# Editing a nanobody against Gordonia acylphosphatase

The starting design is a nanobody (VHH) modelled against a mostly loop-built surface of acylphosphatase from Gordonia sp. Every structure and binding verdict here comes from computation, not experiment.

Target: MSATQQRLTAWVHGHVQGVGFRWWTRSRALELGLVGYAANQADGRVLVVAEGPRADLDQLVDWLRNGNTPGQVTLVVDDFSVARRDLQGFHER

Starting nanobody: QVQLQESGGGLVQAGGSLRLSCAASGSGLRINYADWDRQAPGKQRELVATIDSSGDTEYADSVKGRFTISRDNAKNTVYLQMNSLKPEDTAVYYCNARIRYGGEILGNYWGQGTQVTVSS

Structure prediction before any mutation:
Amino acid sequence: MSATQQRLTAWVHGHVQGVGFRWWTRSRALELGLVGYAANQADGRVLVVAEGPRADLDQLVDWLRNGNTPGQVTLVVDDFSVARRDLQGFHER
Amino acid sequence: QVQLQESGGGLVQAGGSLRLSCAASGSGLRINYADWDRQAPGKQRELVATIDSSGDTEYADSVKGRFTISRDNAKNTVYLQMNSLKPEDTAVYYCNARIRYGGEILGNYWGQGTQVTVSS
Repeated sequence: MSATQQRLTAWVHGHVQGVGFRWWTRSRALELGLVGYAANQADGRVLVVAEGPRADLDQLVDWLRNGNTPGQVTLVVDDFSVARRDLQGFHER
Repeated sequence: QVQLQESGGGLVQAGGSLRLSCAASGSGLRINYADWDRQAPGKQRELVATIDSSGDTEYADSVKGRFTISRDNAKNTVYLQMNSLKPEDTAVYYCNARIRYGGEILGNYWGQGTQVTVSS
């Protein structure tokens, strides 16, 4: 059975904190109709969690890797899993 | 306040039928996608059926040919028609819906669930 929605968990490495990265990630995610959050991590990464149709999640991952993001993204490690379907909005954390 | 209300559950003999409803309440809210899940005692919640904004559907193998998901956009309601019920269909059935307001996605919401019990 193919689910309508999936869950993206993406670990974003680079110079990505303190540069507006979470704000622009939220803006891009909302444009794509995704829900979730972008959260600074103590080790300097940003964790991006998003839920929605796989095609829209793929566009977000492409933007994280190849888009005109603030700062400098050096690596994105992404994983797809079953959506929990309990998220509202898209938030900076 | 977004609320989803399931109804239509109950006790039915094996081979019988039930129709579940899931209604979204709130002025201006629309269902984008919706799912029915079920959870039997001691088991993980499993996805049973999905319907997208175009009306395209998918089903778990265990219910194909017996269950039908449908929607009535005018009533902001999603249905699950359950035919040829078996004791293994006994579970709490939950709806989940991705809700929008105008052009804005609000998020996903769960109902509180409705019990379906199928006796042999």

Numbering is sequential along each chain, not an antibody scheme. Binder Asp35 and Asp37 form salt bridges with target Arg85, while binder Asn96 and Trp110 rest against that arginine and hydrogen-bond to its backbone. In CDR3, Leu106 and Asn108 pair backbone to backbone with target Gly89 and Leu87, Tyr109 meets target Gln88, and Arg98 and Ile105 reach the patch around target Gly33. Binder Tyr33, Leu47, Thr50 and Glu58 cover the target's N-terminus.

Each variant edits the baseline, meaning the best nanobody so far, and is compared with it.

## p.Thr50Asp/p.Glu58Ala/p.Asn108Tyr/p.Tyr109Lys

Problem: What happens when an acid relocates within CDR2, and CDR3 moves a tyrosine and adds lysine?

Solution: The modelled interface deteriorates sharply, and the pose shifts. Asp50 and Ala58 leave target Met1 for Thr4 and Ala3, respectively. Tyr108 gains a hydrogen bond to target Glu51 but loses the backbone pairing with target Leu87, and Lys109 lets go of target Gln88. The new contacts apparently cannot replace the old.

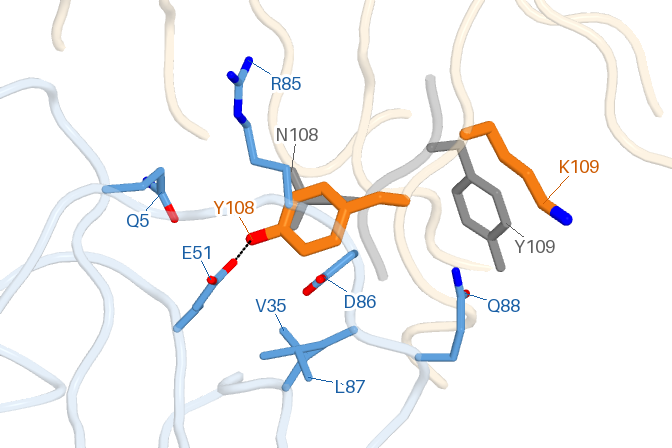
p.Asn108Tyr/p.Tyr109Lys near target Glu51, Leu87 and Gln88, with old side chains gray, new ones orange and target residues blue. Only one of the repeated predictions is pictured each time, with dashes for its possible hydrogen bonds; the description keeps to bonds found in a majority of the models.

## p.Thr50Glu/p.Asn96Tyr/p.Gly107Ile/p.Asn108Leu

Problem: How does a CDR2 acid fare alongside three more hydrophobic CDR3 residues?

Solution: The variant ranks far worse and has no reliable pose. Both replaced asparagines hydrogen-bond along target Arg85 to Gln88 in the baseline, so greasier, bulkier residues may suit this polar loop poorly.

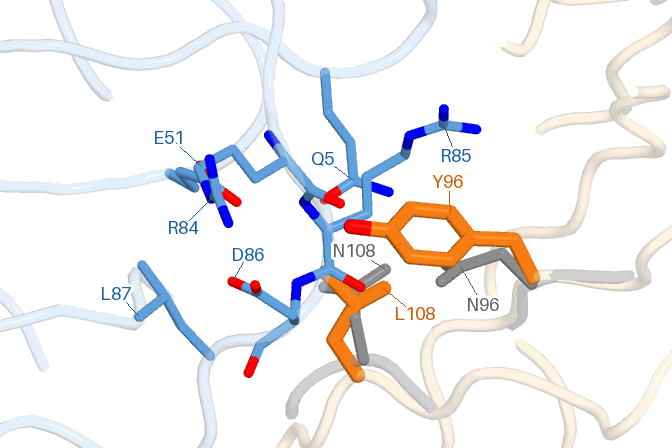
p.Asn96Tyr/p.Asn108Leu overlaid on the earlier pose, near target Arg85 and Leu87.

## p.Tyr33Met/p.Arg98Leu/p.Leu106Ile/p.Gly107Phe

Problem: What do these four nonpolar replacements in CDR1 and CDR3 bring?

Solution: They bring a large predicted loss. Met33 drops the contact with target Thr4, and Leu98 cannot make arginine's hydrogen bonds to target Gln5, Gly33 and Glu51. Ile106 and Phe107 add packing, but the pose shifts, separating binder Leu47 from the target's N-terminus and breaking binder Asn96's bond to target Arg85.

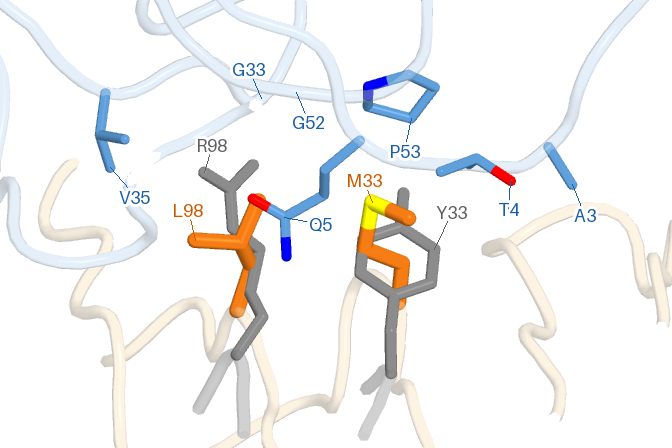
p.Tyr33Met/p.Arg98Leu beside target Gln5, Val35 and Pro53.

## p.Asp52Thr/p.Glu58Asp/p.Gly103Leu/p.Ile105Val

Problem: What if CDR2 loses one acid and shortens another, while CDR3 takes leucine and valine?

Solution: The modelled interface improves, and all four edits enter the baseline. Asp58 still touches target Met1 and adds a hydrogen bond to the backbone of target Ser2, perhaps because the shorter acid places its carboxylate better. Val105 keeps the contact with target Gly33, while Thr52 and Leu103 have no steady partner. No edit can take sole credit.

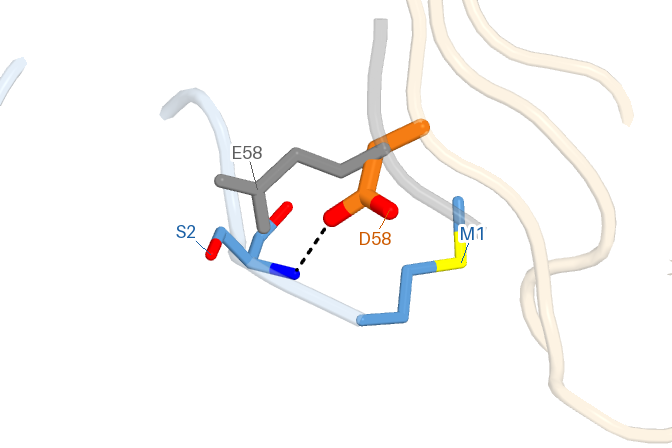
p.Glu58Asp beside target Met1 and Ser2.

## p.Thr52Asp/p.Asp58Glu/p.Arg98Tyr/p.Val105Arg

Problem: How does the original CDR2 combine with a new tyrosine and arginine in CDR3?

Solution: The result is far inferior by the score, and its placement is uncertain. The edits change Asp58, partner of target Ser2, and both residues meeting target Gly33, where a long, charged Arg105 may fit less easily than valine.

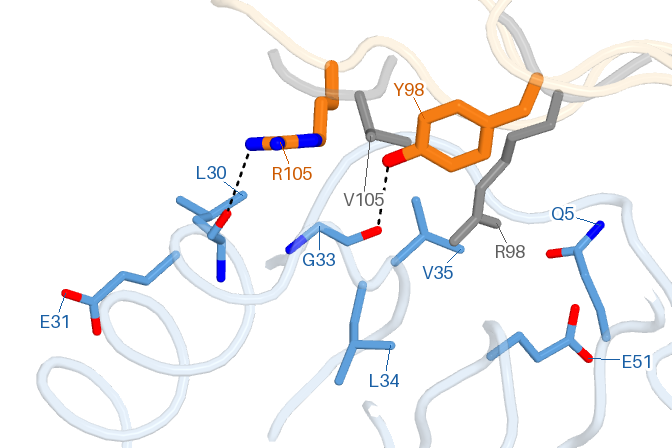
p.Arg98Tyr/p.Val105Arg with target Leu30, Gly33 and Val35.

## p.Asp35Leu/p.Leu106Arg

Problem: What follows from leucine in CDR1 and arginine in CDR3?

Solution: The variant ranks far lower, without a dependable pose. Leucine cannot form Asp35's salt bridge to target Arg85, a plausible cost. Leu106 bonds to target Gly89 through its backbone, so arginine's effect is harder to judge.

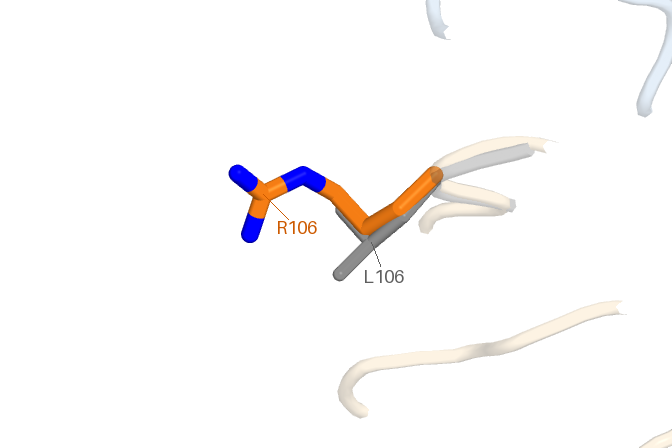
p.Leu106Arg overlaid on the earlier pose, with no target residue close enough to draw.

## p.Tyr33Phe/p.Tyr59Met/p.Leu106Ala/p.Gly107Arg

Problem: What if two tyrosines become nonpolar residues and CDR3 takes alanine and arginine?

Solution: The predicted loss is large, and no trustworthy pose emerges. In the baseline, Tyr33 lies against target Thr4 and Gln5, and Gly107 grazes target Val35, Leu87 and Gln88. Arginine may crowd that spot, though the other edits could matter too.

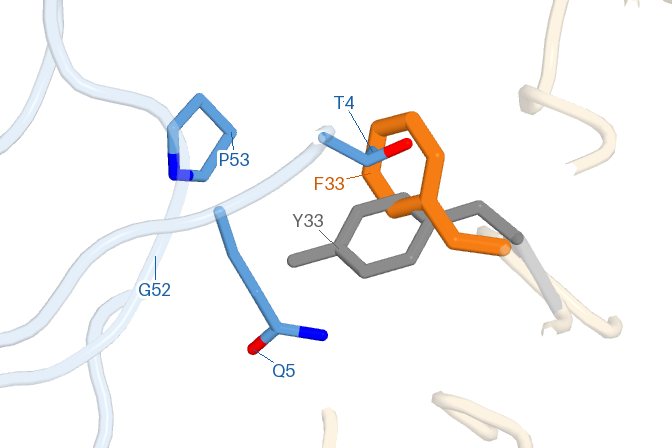
p.Tyr33Phe overlaid on the earlier pose, near target Thr4, Gln5 and Pro53.

## p.Val105Thr/p.Gly107Leu

Problem: How does CDR3 respond to a hydroxyl at 105 and a side chain at 107?

Solution: The modelled interface deteriorates greatly. Polar Thr105 loses valine's contact with target Gly33. Leu107 reaches target Gln88, but the binder shifts, and its Tyr33 and Thr50 lose contacts with target Thr4. Glycine's small size may help seat the loop.

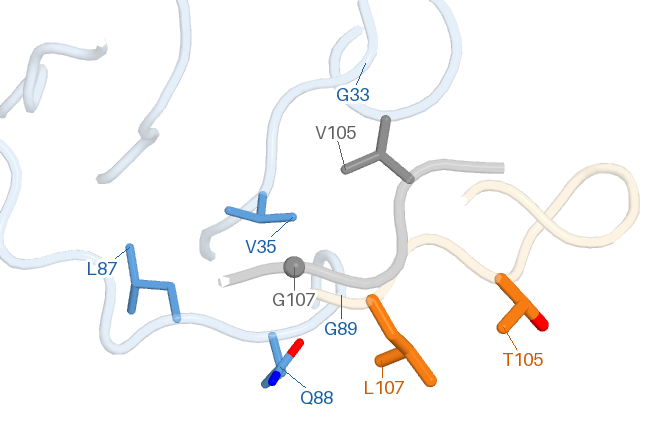
p.Val105Thr/p.Gly107Leu near target Gly33, Val35 and Gln88.

## p.Asn32Lys/p.Arg98Phe

Problem: What comes of adding lysine to CDR1 and trading a CDR3 arginine for phenylalanine?

Solution: This variant ranks higher and becomes the baseline. Phe98 gives up hydrogen bonds to the backbone of target Gly33 and Glu51 but stays against target Val35, whose nonpolar side chain may suit the ring. Lys32 only brushes target Gly33. Binder Asn108 gains a hydrogen bond to target Gln5, and binder Leu47 regains contact with target Ala3. Either edit could be responsible.

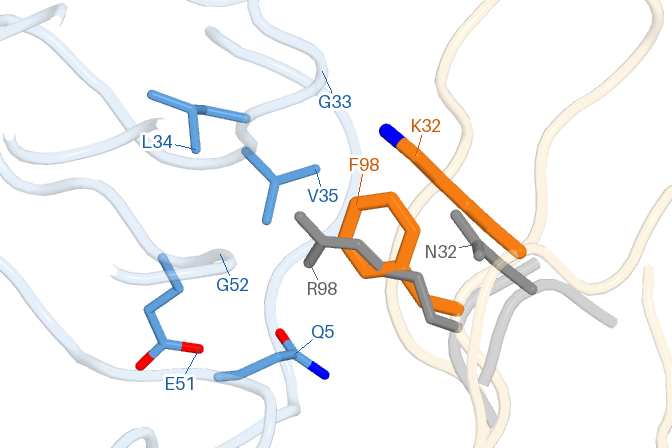
p.Asn32Lys/p.Arg98Phe near target Gln5, Gly33 and Val35.

## p.Leu106Pro/p.Asn108Asp

Problem: Where do proline and aspartate in CDR3 leave the design?

Solution: It ranks far worse and cannot be placed reliably. Proline lacks a backbone NH and may upset the pairing with target Gly89. Aspartate removes Asn108's side-chain hydrogen-bond donor beside target Gln5.

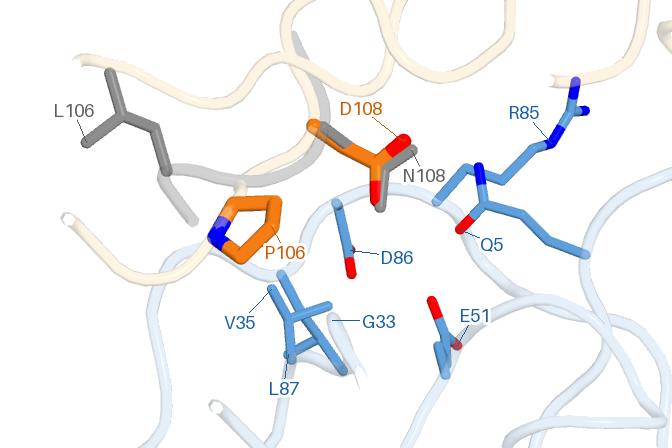
p.Leu106Pro/p.Asn108Asp overlaid on the earlier pose, near target Gln5, Arg85 and Leu87.

## p.Tyr33Val/p.Asn96Glu

Problem: What is the effect of a smaller CDR1 residue with a new CDR3 acid?

Solution: A large predicted loss results, with the pose unresolved. Valine probably cannot span target Thr4, Gln5 and Pro53 as Tyr33 does. Glutamate might attract target Arg85, but may not reproduce Asn96's bond to its backbone.

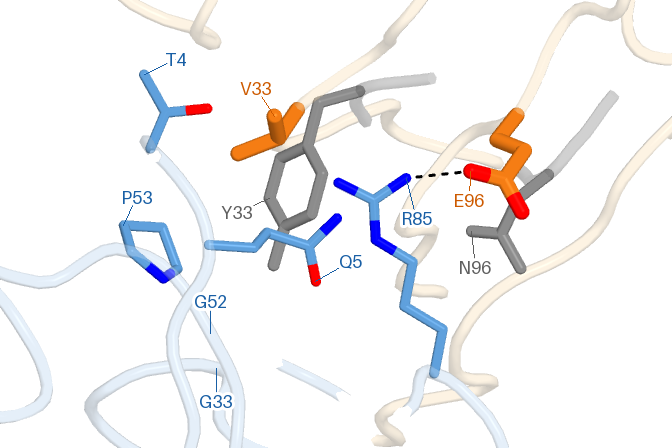
p.Tyr33Val/p.Asn96Glu with target Gln5, Pro53 and Arg85.

## p.Thr52Asp/p.Asp58Glu/p.Leu103Gly/p.Val105Ile

Problem: What if these four positions return to their starting residues?

Solution: The variant is far inferior by the score. Glu58 trades target Met1 for hydrogen bonds to target Ser2, Ala3 and Thr4, and Ile105 still meets target Gly33. Asp52 and Gly103 make little or no contact. These contacts do not explain so large a drop.

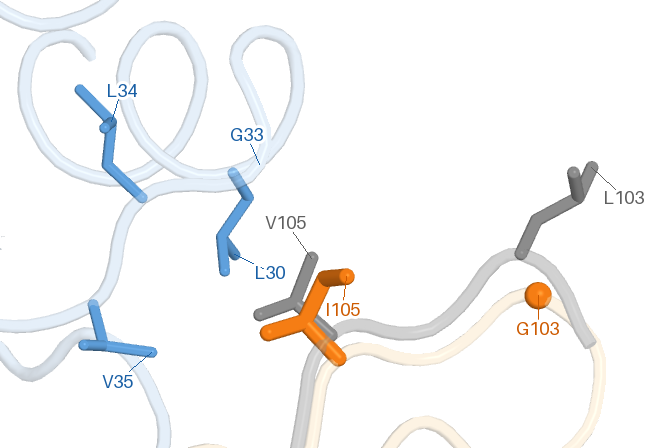
p.Leu103Gly/p.Val105Ile near target Leu30 and Gly33.

## p.Asp58Glu/p.Phe98Met

Problem: How do a longer CDR2 acid and a flexible CDR3 methionine compare with the baseline?

Solution: Together they rank far lower. Glu58 loses aspartate's contacts with target Met1 and Ser2, and binder Thr50 also leaves that methionine. Met98 still touches target Val35. A looser hold on the N-terminus is a likely cost, though losing the ring may contribute.

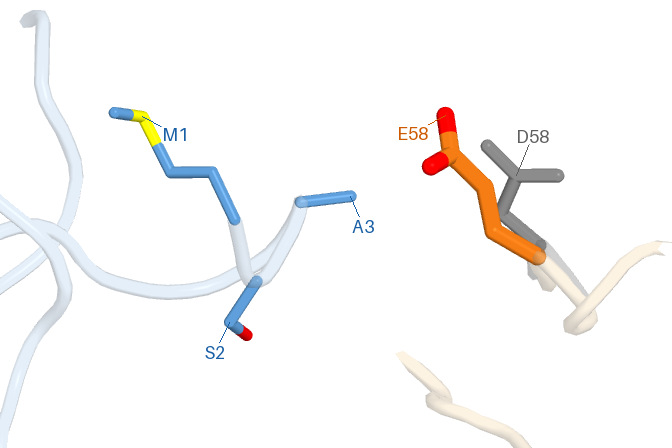
p.Asp58Glu beside target Met1, Ser2 and Ala3.

## p.Asn96Gly/p.Tyr109Ile

Problem: What happens with smaller residues at both ends of CDR3?

Solution: The modelled interface deteriorates markedly. Gly96 has no side chain to continue the packing and hydrogen bond with target Arg85, and Ile109 only skims target Gln88. A new contact between binder Asn108 and target Asp86 apparently does not compensate.

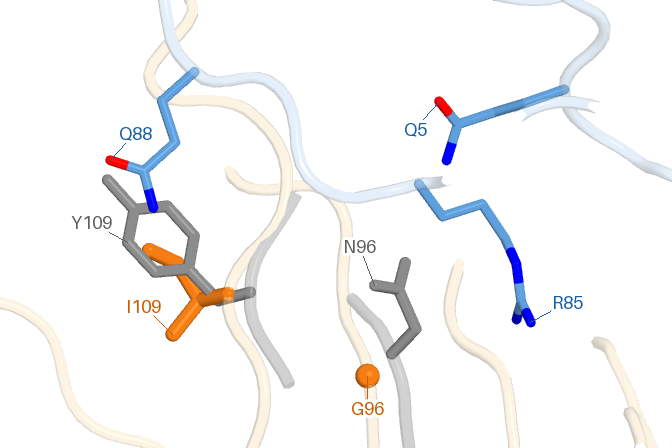
p.Asn96Gly/p.Tyr109Ile near target Arg85 and Gln88.

## p.Tyr59Ser/p.Asn108Lys

Problem: How does serine in CDR2 fare with lysine in CDR3?

Solution: The pair ranks far worse, leaving no credible pose. Tyr59 hardly reaches target Met1, so suspicion falls on Lys108, which would put a positive charge beside target Arg85.

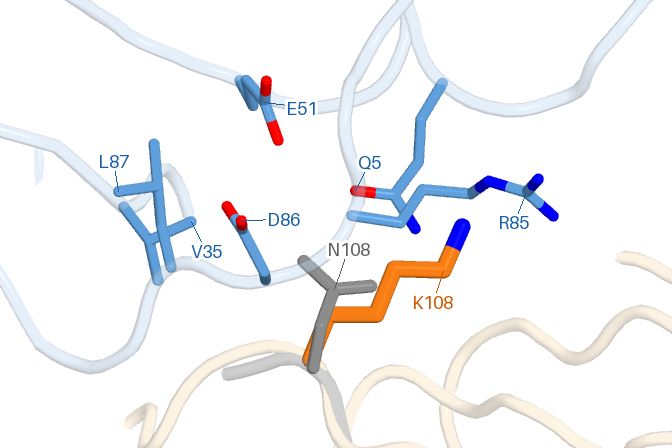
p.Asn108Lys overlaid on the earlier pose, near target Gln5, Arg85 and Leu87.

## p.Leu29Ile/p.Tyr101Arg

Problem: What do isoleucine in CDR1 and arginine in CDR3 change?

Solution: The variant is superior by the score, and both edits join the baseline. Neither position steadily touches the target, before or after. Binder Val105 gains a nonpolar contact with target Leu30, which hints at a loop adjustment, but the cause is unclear.

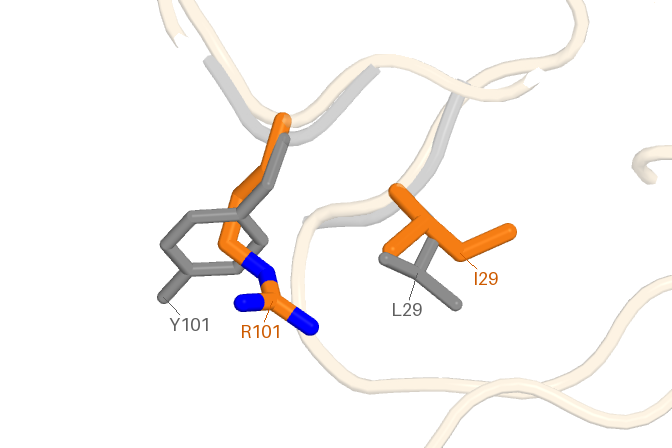
p.Leu29Ile/p.Tyr101Arg, with no target residue close enough to draw.

## p.Tyr33His/p.Asp35Glu/p.Tyr59Phe/p.Val105Met

Problem: How do four fairly conservative edits across the CDRs add up?

Solution: They amount to a large predicted loss. His33 hydrogen-bonds to target Thr4 and Gln5 but leaves Pro53. Glu35 keeps the salt bridge and adds a bond to target Thr4. Met105 loses target Leu30, and binder Thr50 and Asn108 each lose a hydrogen bond, while Phe59 stays peripheral. These losses seem to outweigh the new bonds.

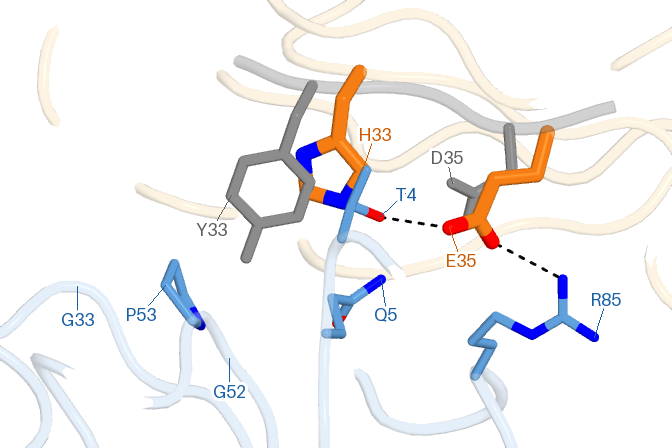
p.Tyr33His/p.Asp35Glu near target Thr4, Gln5, Pro53 and Arg85.

## p.Asp35Glu/p.Tyr59Leu/p.Asn108Tyr/p.Tyr109Pro

Problem: What if Glu35 comes with leucine in CDR2 and a tyrosine-proline pair in CDR3?

Solution: The design ranks far lower, with its position in doubt. Tyrosine probably cannot copy Asn108's bonds to target Gln5 and Leu87, and Pro109 removes the ring lying against target Gln88 while constraining the backbone.

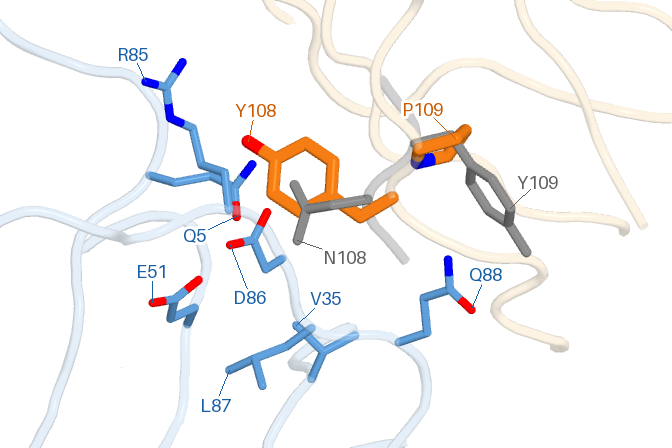
p.Asn108Tyr/p.Tyr109Pro overlaid on the earlier pose, near target Arg85, Leu87 and Gln88.

## p.Lys32His/p.Tyr109Ser

Problem: What results from histidine in CDR1 and serine in CDR3?

Solution: The modelled interface deteriorates, though less steeply than in the earlier losses. His32 loses a faint touch on target Gly33, and Ser109, presumably too short, misses target Gln88. Binder Asp58 also loses its bond to target Ser2.

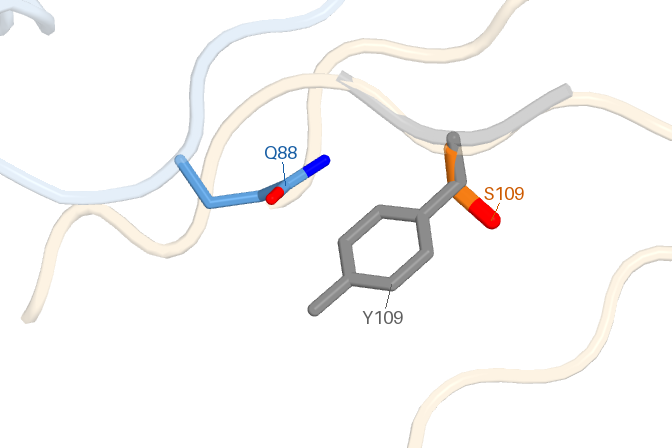
p.Tyr109Ser beside target Gln88.

## What the predictions favor

The best design carries p.Leu29Ile/p.Asn32Lys/p.Asp52Thr/p.Glu58Asp/p.Arg98Phe/p.Tyr101Arg/p.Gly103Leu/p.Ile105Val. It ranks far better than the start, and its interface is predicted with confidence.

Final nanobody: QVQLQESGGGLVQAGGSLRLSCAASGSGIRIKYADWDRQAPGKQRELVATITSSGDTDYADSVKGRFTISRDNAKNTVYLQMNSLKPEDTAVYYCNAFIRRGLEVLGNYWGQGTQVTVSS

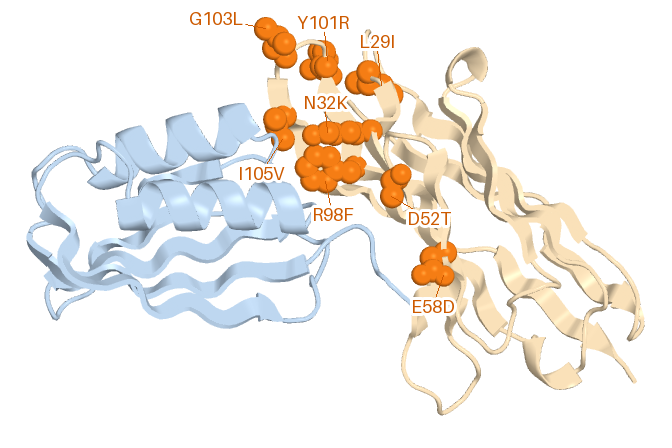
The final complex, with the target pale blue, the binder pale orange and side chains that differ from the start as orange spheres.

Because edits always come in groups, preferences at single positions are inferences. Around target Arg85, the predictions favor aspartates at binder positions 35 and 37, a small amide at 96 and tryptophan at 110, although 37 and 110 are never varied. Along target Leu87 to Gly89, they favor an intact binder stretch of Leu106, Gly107, Asn108 and Tyr109, which supplies backbone pairing, amide hydrogen bonds and aromatic packing.

The target patch of Leu30, Gly33 and Val35 appears to suit a nonpolar ring at binder position 98 and a compact valine at 105. At the target's N-terminus, the favored arrangement is binder Tyr33 bridging to target Pro53, a short acid at 58, and binder Leu47 and Thr50 against target Met1.

The predictions argue against bulk at binder position 107, replacing Asp35, Asn96 or Asn108, giving up the tyrosines at 33 and 109, and gaining new contacts at the price of shifting the pose.